Varying an antibody Fv against a Rieske domain-containing protein

An arginine projects from a loop in the middle of this binding site, a positive charge on a largely acidic protein. The target was a Rieske domain-containing protein, or possibly one domain of it, and the binder was an antibody Fv. All structures and outcomes here are a model's predictions, plausible but never checked by measurement.

Target sequence: MNTEIEPIHIGQEDDIEVGSVENFEHEEIDYAIFRLESGFFATQGHCVCADQTFLSESNVEGEELECASCGNTFSIVSGDPTSDLELPPLRIYEIYEEEGEIYLNL

Starting binder: VH: EVQLQQSGAELVRPGALVKLSCKASGFTIKHLNMHWVKQRPEQGLEWIGWIFALTGRTIYDPRFRGKASITADTSSNTAYLQLSSLTSEDAAVYYCATIVRKEYEALDYWGQGTTLTVSA VL: DIQMTQSPSSLFASLGGKVTITCKASQDVNRWLAWFQHKPGKGPRLLIHYASKLAPGIPSRFSGSGSGRDYSFSISNLEPEDIATYYCLQDYTRETFGGGTKLEIK

Computed backbone of the complex, before any changes:
């Protein structure tokens, strides 16, 4: 018997403007959904800093996010820290697009 | 039957290249992240990275960039781990893993492991 | 990366007894903590996710608890099949494992 894998639907691609980020909650877990010129990206919803600030509140520039609380920066694409290299990398999730809809892949 | 079946043990020389495989049965890897994990004796488990099989996008732990290359072939339902410039540090058991049941949000399916030995 | 300090590295116990294993994270992981059982020749088996939730098919004699940086895992009514190495894994950020605990039953 095959195990069915149900897609996690985020919304439509037009719901997020290029250069912006939105919070997405699924089963009480927060994710940060970024739309960049190059496509859609997802990270863990909270920063690794002590405040664990929502990353959906980040300043987005190019492929970098800047945490609204601690000011540290990370690559949206890889999750790697870019300002303080000792910080833990962010957990990255895949987003894919089908027929104008976007889905979260865990 | 749902399983991840990994390729057999490998004995290789230092400096060589090896490619390990992980074939899924009972589910399709197309919309999954396929993870690889390294285990050395007395060293525990180390996460290497994942590939999203549909797009081929990869994420690696910095310690494995330049060492590991993860690929996938959706038509054969198989993920691969390639290791280059092998040294004794690469001798380990390698596991593939994934999250099949999304409500757990944890690696719930693992392969049986592939032992890699690097001989002098 | 978030360091996971798992204790003890090995332990002995009696059939029918109880053991407790701990993991301490270098920073708050918000209950994103899983426990795995590992036996030679097999892949790890998920026992507990989100600090305390049992995976399907796992007996209730396995349990987990904790929050913040401090997590515990217990096995009660020990059986011979419980001889294994146990690992914690945080996946709040990019995944990191604890060092493992080898359980022997005499």
């Amino acid at each position: 018997m095959n195990t069915e894998i149900e897609p996690i639907h985020i919304g439509q691609e037009d719901d997020i403007e290029v250069g912006s980020v939105e919070n997405f909650e699924h089963e009480e877990i927060d994710y940060a959904i970024f739309r960049l010129e190059s496509g859609f990206f997802a990270t863990q919803g909270h920063c690794v800093c002590a405040d664990q600030t929502f990353l959906s509140e980040s300043n987005v520039e190019g492929e970098e996010l800047e945490c609204a609380s601690c000011g540290n920066t990370f690559s949206i694409v890889s999750g790697d820290p870019t300002s303080d290299l000792e910080l833990p990398p962010l957990r990255i999730y895949e987003i894919y697009e089908e027929e104008g809809e976007i889905y979260l892949n865990l | 039957e749902v399983q991840l079946q990994q390729s057999g043990a490998e004995l290789v020389r230092p400096g060589a290249l090896v490619k390990l495989s992980c074939k899924a049965s009972g589910f399709t890897i197309k919309h999954l992240n396929m993870h690889w994990v390294k285990q050395r004796p007395e060293q525990g488990l180390e996460w290497i990275g994942w590939i999203f099989a549909l797009t081929g996008r990869t994420i690696y732990d910095p310690r494995f960039r330049g060492k590991a290359s993860i690929t996938a072939d959706t038509s054969s339902n198989t993920a691969y781990l390639q290791l280059s410039s092998l040294t004794s540090e690469d001798a380990a058991v390698y596991y593939c893993a994934t999250i099949v049941r999304k409500e757990y949000e944890a690696l719930d399916y693992w392969g049986q492991g592939t032992t890699l030995t690097v001989s002098a | 990366d978030i360091q996971m300090t798992q204790s003890p590295s090995s332990l002995f116990a009696s059939l029918g007894g109880k053991v407790t294993i701990t993991c301490k994270a270098s920073q708050d992981v918000n209950r994103w903590l899983a426990w795995f059982q590992h036996k030679p020749g097999k892949g790890p088996r998920l026992l507990i996710h989100y600090a305390s939730k049992l995976a399907p098919g796992i007996p209730s004699r396995f349990s987990g608890s904790g929050s913040g940086r401090d997590y515990s895992f217990s096995i009660s009514n020990l059986e011979p099949e419980d001889i294994a190495t146990y690992y914690c894994l945080q996946d709040y950020t990019r995944e990191t494992f604890g060092g493992g605990t080898k359980l022997e039953i005499k």

Residues are numbered sequentially along each chain rather than by an antibody scheme. Binder residues are labelled VH or VL, and each variant was built on the best design so far.

1. The VL p.Asp91Thr variant was predicted to be highly beneficial. In CDR-L3, the aspartate had rested against that central arginine, target Arg91, forming a salt bridge and a backbone hydrogen bond. Threonine kept the packing and hydrogen bond without the charge. VH Glu105 took up a salt bridge to the arginine, leaving target Leu106. Since VL Glu95 already paired with the arginine in the starting design, a neutral side chain may have relieved a crowding of acids. The mutation was carried forward.

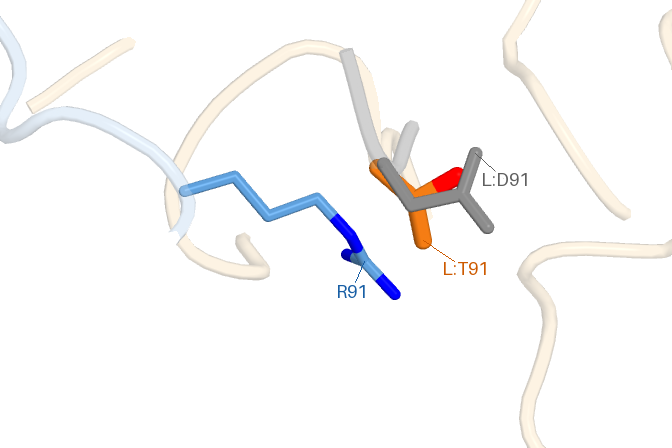
VL p.Asp91Thr beside target Arg91, with the old side chain in gray, the new one in orange and target residues in blue. Only one of the repeated predictions is pictured each time, with dashes for its possible hydrogen bonds; some don't hold up in repeat predictions, and the text doesn't count them.

2. Variant VH p.Phe52Asn + VL p.Glu95Asp showed a large loss in predicted affinity, and the model could not place it reliably. VH Phe52, in CDR-H2, had lain across the strand residues Glu94, Tyr96 and Asn105 of the target, while VL Glu95 had paired with target Arg91. Asparagine lacks a broad ring and aspartate has a shorter reach than glutamate, so either could have been responsible. Neither was kept.

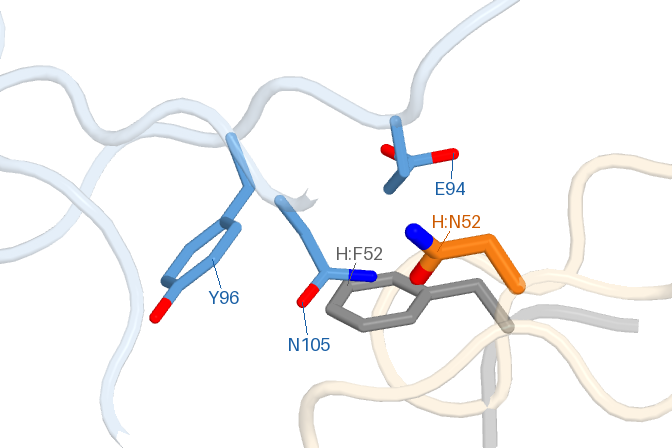
VH p.Phe52Asn, overlaid on the earlier pose, near target Glu94, Tyr96 and Asn105.

3. VH p.His31Lys left predicted binding about level with the best design so far. The CDR-H1 histidine had packed against target Tyr96 and hydrogen-bonded to it, with its backbone also bonding to target Asn105. Lysine kept the packing but exchanged the hydrogen bonds for a salt bridge to target Glu98. The trade was apparently even, and the variant was not adopted.

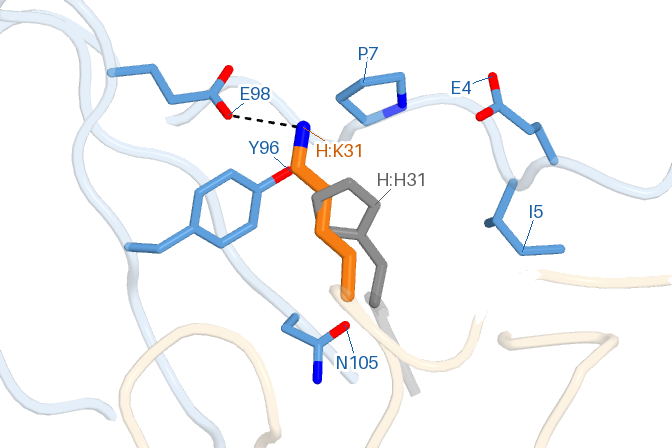
VH p.His31Lys near target Tyr96, Glu98 and Asn105.

4. Following VH p.His31Lys + VH p.Leu54Lys + VH p.Lys102Pro, predicted binding was enhanced. VH Lys31 only grazed the target this time. VH Lys54, in CDR-H2, preserved the leucine's contact with target Tyr96 and added a salt bridge to target Glu98, as suits a long chain with a charged tip. In CDR-H3, proline gave up the lysine's hydrogen bonds to target Asn105 and Leu106 but stayed against the latter, perhaps stiffening the loop. VH Trp50 also gained contact with target Tyr93 and Glu94. VH Lys31 alone had made no difference, but the contributions could not otherwise be separated. All three mutations were carried forward.

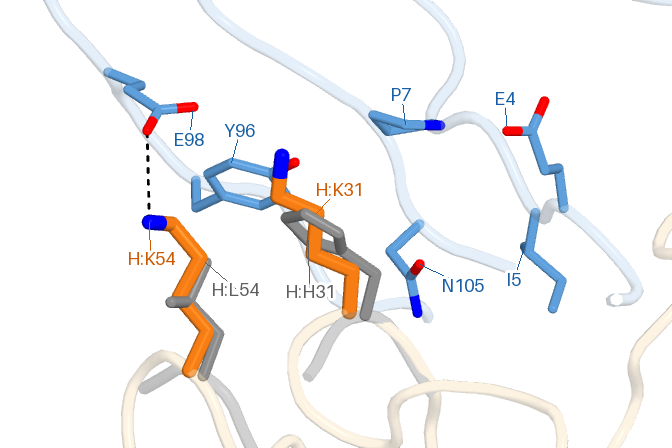
VH p.His31Lys and VH p.Leu54Lys near target Tyr96, Glu98 and Asn105.

5. When VL p.Trp32Glu + VL p.Thr93Ser met the best design so far, the advantage in predicted binding went to the variant. In CDR-L1, glutamate touched target Ile29 just as tryptophan had. In CDR-L3, serine only brushed target Val48 and Pro88, against which threonine had packed. These local changes did not explain the gain. Farther away, VH Ile99 met target Leu106, and VH Lys31 settled against target Tyr96 and took over the Glu98 salt bridge from VH Lys54. Both mutations were carried forward.

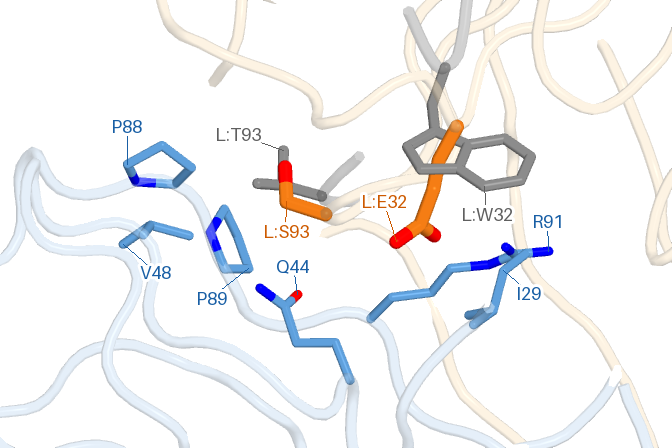
VL p.Thr93Ser and VL p.Trp32Glu near target Ile29, Val48 and Pro88.

6. Predicted affinity after VH p.Lys31Tyr + VH p.Arg57His stood below that of the best design so far. VH Lys31 had by now formed salt bridges with target Glu4 and Glu98, whereas tyrosine retained only the packing against target Tyr96. VH Arg57, in CDR-H2, had reached target Phe41, the backbone of target Val77 and the charge of target Glu94. Histidine contacted only that glutamate, through packing and a hydrogen bond. Removing positive charges from an acidic surface probably hurt, and the pair was dropped.

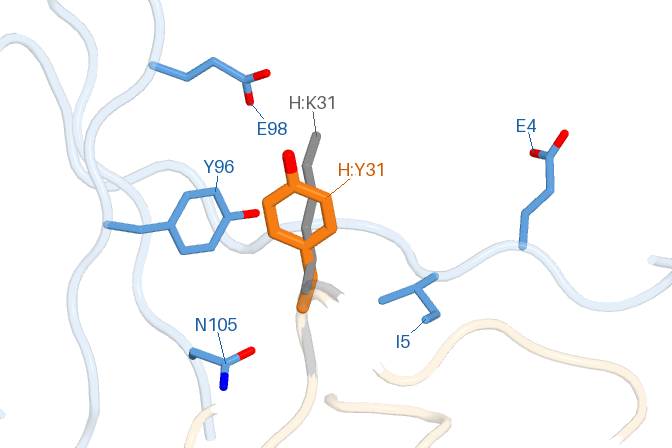
VH p.Lys31Tyr near target Glu4, Tyr96 and Glu98.

7. The computed verdict on VL p.Asp28Asn + VL p.Tyr92Gln was strongly detrimental, with no dependable binding arrangement. VL Asp28, in CDR-L1, had touched target Gln52 and bonded to it through the backbone. VL Tyr92, in CDR-L3, had nestled among target His46, Val48 and Gln52, hydrogen-bonding to the last of these, to target Gln44 and to the backbone of target Cys47. Losing the ring seemed the likelier cause, though this variant did not isolate it. Both mutations were discarded.

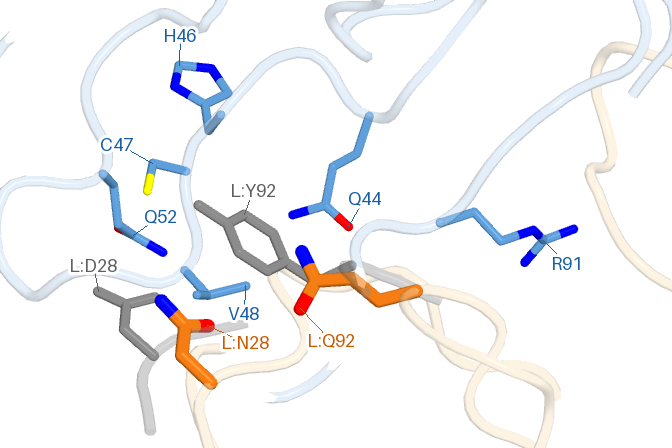
VL p.Tyr92Gln and VL p.Asp28Asn near target His46, Cys47, Val48 and Gln52.

8. Variant VH p.Phe27Leu + VL p.Tyr92His gave a loss in predicted affinity. In CDR-H1, leucine maintained the phenylalanine's contact with target Ile5. VL His92 kept the backbone bond to target Gln44 and still touched target Gln52, but lost the packing against target His46 and Val48 and the hydrogen bonds to target Cys47 and Gln52. A smaller ring seemed unable to span this loop, although the leucine may have contributed too. The variant was set aside.

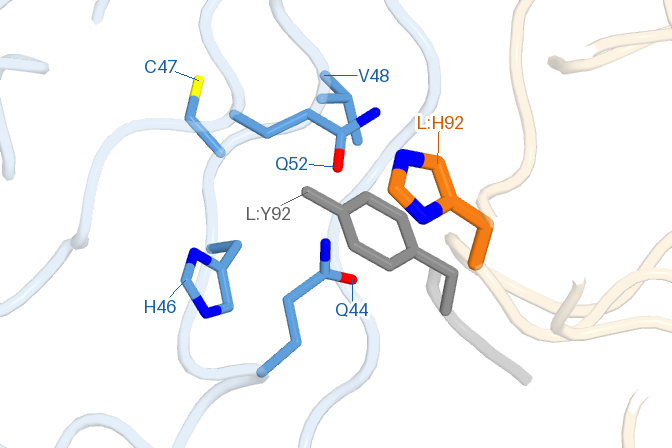
VL p.Tyr92His near target Gln44, His46, Cys47, Val48 and Gln52.

9. VH p.Ile99Gly sent predicted binding far below the best design so far and left the Fv's placement uncertain. The isoleucine, near the base of CDR-H3, had made a hydrophobic contact with target Leu106. Glycine removes that side chain and frees the backbone, so it may have unsettled the whole loop as well. Isoleucine was retained.

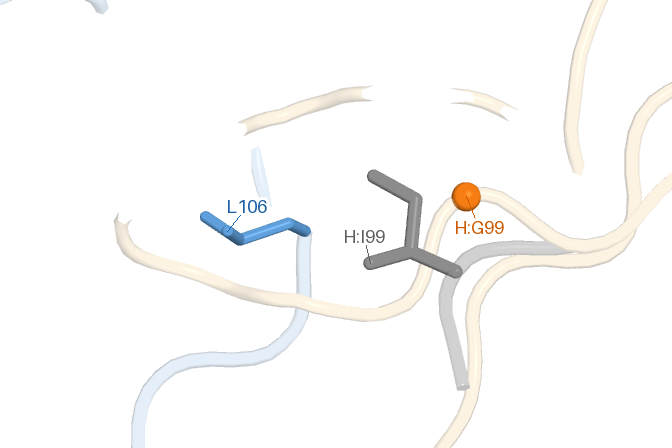
VH p.Ile99Gly, overlaid on the earlier pose, beside target Leu106.

10. Following VH p.Glu103His + VL p.Asn30Ser + VL p.Glu95Gln, predicted binding was greatly reduced, and no convincing complex emerged. VH Glu103, in CDR-H3, had leaned on target Glu27, and VL Asn30, in CDR-L1, had only skimmed target Gln52. VL Glu95 had held target Arg91 in a salt bridge, which neutral glutamine cannot form. That made it a natural suspect, as in variant 2, but it was never mutated alone. None of the three was kept.

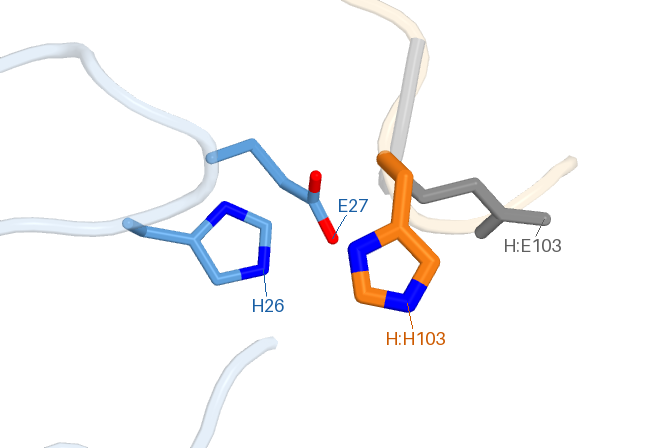
VH p.Glu103His, overlaid on the earlier pose, near target His26 and Glu27.

11. Between VH p.Phe27Leu + VL p.Tyr50Asn and the best design so far, predicted binding favored the existing design. Leucine again touched target Ile5. VL Tyr50, in CDR-L2, had covered target Glu28 and Ile29, whereas the small, polar asparagine made no lasting contact. VH Lys31 also lost its hold on target Tyr96 and Glu98. The uncovered patch offered a plausible reason, but the leucine had now appeared in two weaker variants and could not be cleared. Both mutations were dropped.

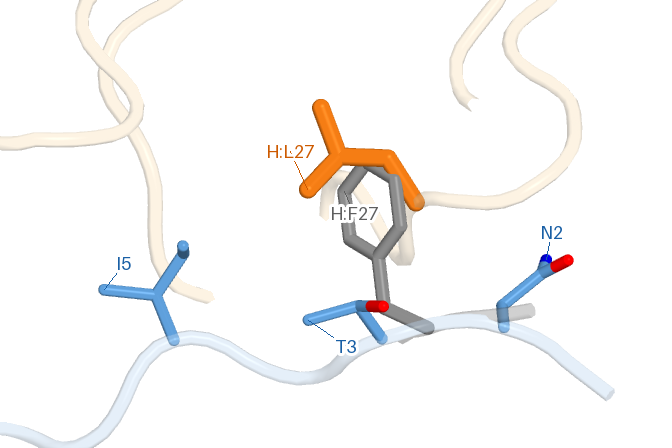
VH p.Phe27Leu near target Asn2, Thr3 and Ile5.

12. Predicted affinity after VH p.Phe27Ser + VL p.Ser93Asp + VL p.Arg94Gln stood far below that of the best design so far, and the binding geometry was unresolved. VH Phe27 had supplied a hydrophobic partner for target Ile5, a role ill suited to serine. VL Ser93 had made only glancing contacts. VL Arg94 had lain along target Pro89 and hydrogen-bonded to the backbones of target Ser78, Pro89 and Leu90. Glutamine is shorter, and the two CDR-L3 mutations together made the loop more negative against an acidic target. The cause remained undetermined, and the variant was rejected.

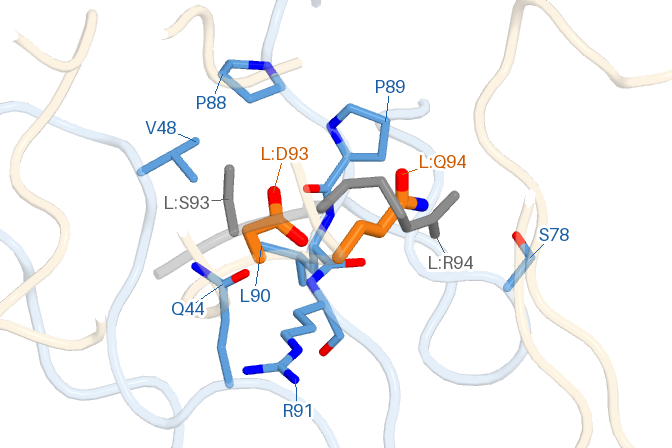
VL p.Arg94Gln and VL p.Ser93Asp, overlaid on the earlier pose, near target Ser78, Pro88, Pro89 and Leu90.

13. The VH p.Pro102Ala + VL p.Glu32Phe + VL p.Thr91Arg variant was predicted to be strongly detrimental. Alanine kept the proline's contact with target Ile8 and added target Leu106, while phenylalanine still touched target Ile29. VL Arg91, however, lost the side-chain hydrogen bond that threonine by then made to target Arg91, and brought two positive charges close together. Repulsion was the most evident explanation, though it was not tested alone. Nothing was carried forward.

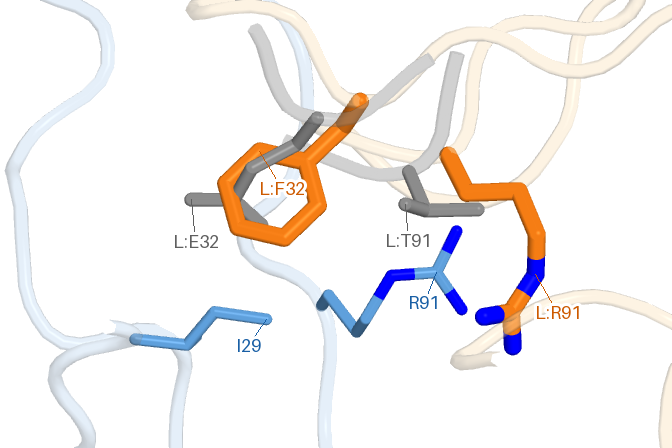
VL p.Thr91Arg and VL p.Glu32Phe near target Arg91 and Ile29.

14. Variant VL p.Tyr92Arg produced a large loss in predicted affinity, and the model could not settle on how it bound. This single mutation isolated the importance of the tyrosine. A flexible, charged chain presumably could not reproduce both its flat packing against target His46, Val48 and Gln52 and its hydrogen bonding, consistent with the glutamine and histidine variants. Tyrosine stayed.

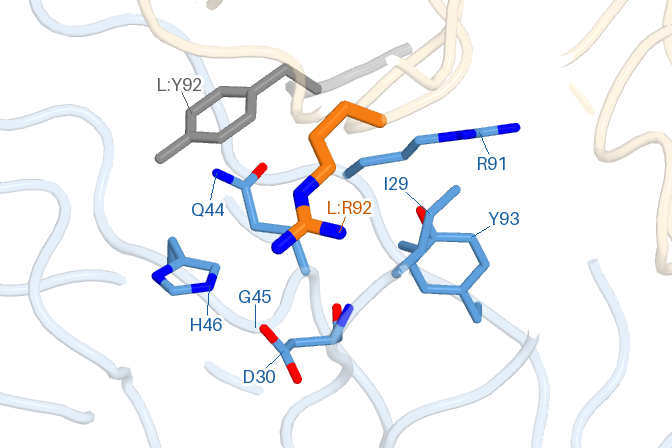
VL p.Tyr92Arg, overlaid on the earlier pose, near target Gln44, His46 and Arg91.

15. VH p.Ile99Val + VL p.Tyr50Leu + VL p.Thr91Gln left predicted binding essentially flat against the best design so far. Valine still met target Leu106, and leucine still covered target Ile29, though not target Glu28. Glutamine kept the packing and backbone bond to target Arg91 but lost threonine's side-chain hydrogen bond. Two hydrophobic positions stayed hydrophobic and a neutral one stayed neutral, which may explain the tolerance. The variant was not adopted.

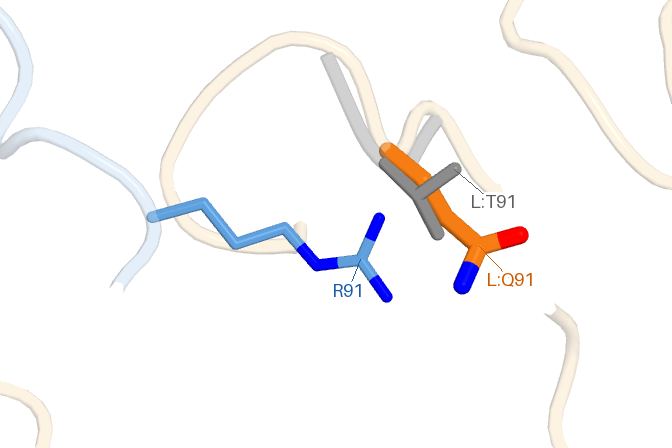
VL p.Thr91Gln beside target Arg91.

The best design overall was variant 5, which carried VH p.His31Lys + VH p.Leu54Lys + VH p.Lys102Pro + VL p.Trp32Glu + VL p.Thr91's replacement of aspartate (VL p.Asp91Thr) + VL p.Thr93Ser. Its interface was modelled with confidence, and its predicted binding was far better than that of the starting design.

Final binder: VH: EVQLQQSGAELVRPGALVKLSCKASGFTIKKLNMHWVKQRPEQGLEWIGWIFAKTGRTIYDPRFRGKASITADTSSNTAYLQLSSLTSEDAAVYYCATIVRPEYEALDYWGQGTTLTVSA VL: DIQMTQSPSSLFASLGGKVTITCKASQDVNRELAWFQHKPGKGPRLLIHYASKLAPGIPSRFSGSGSGRDYSFSISNLEPEDIATYYCLQTYSRETFGGGTKLEIK

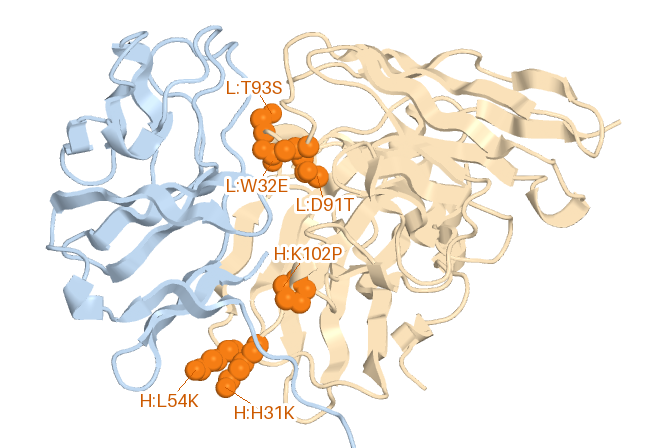
The final complex, with the target in pale blue, the binder in pale orange and the side chains that differ from the start as orange spheres.

The predictions favored a CDR-L3 fitted closely to the target's loops. That meant a neutral residue at VL 91 against target Arg91, preferably threonine, with VL Glu95 providing the countercharge. It also meant tyrosine at VL 92 against target His46, Val48 and Gln52, and, less certainly, arginine at VL 94 along target Pro89.

On the heavy-chain side, the favored design set VH Trp50 and Phe52 against the target strand from Glu94 to Tyr96 and its surroundings, and offered positive side chains, VH Lys31 and Arg57, to target Glu4, Glu98 and Glu94. Hydrophobic residues at VH 27, VH 99 and VL 50 covered target Ile5, Leu106 and Ile29, respectively. Much of this evidence came from combined mutations.

The predictions argued most directly against arginine at VL 92, glycine at VH 99 and aspartate at VL 91. More tentatively, they disfavored a positive charge facing target Arg91, shortening or neutralizing VL Glu95, and replacing contacting aromatic rings with small polar side chains.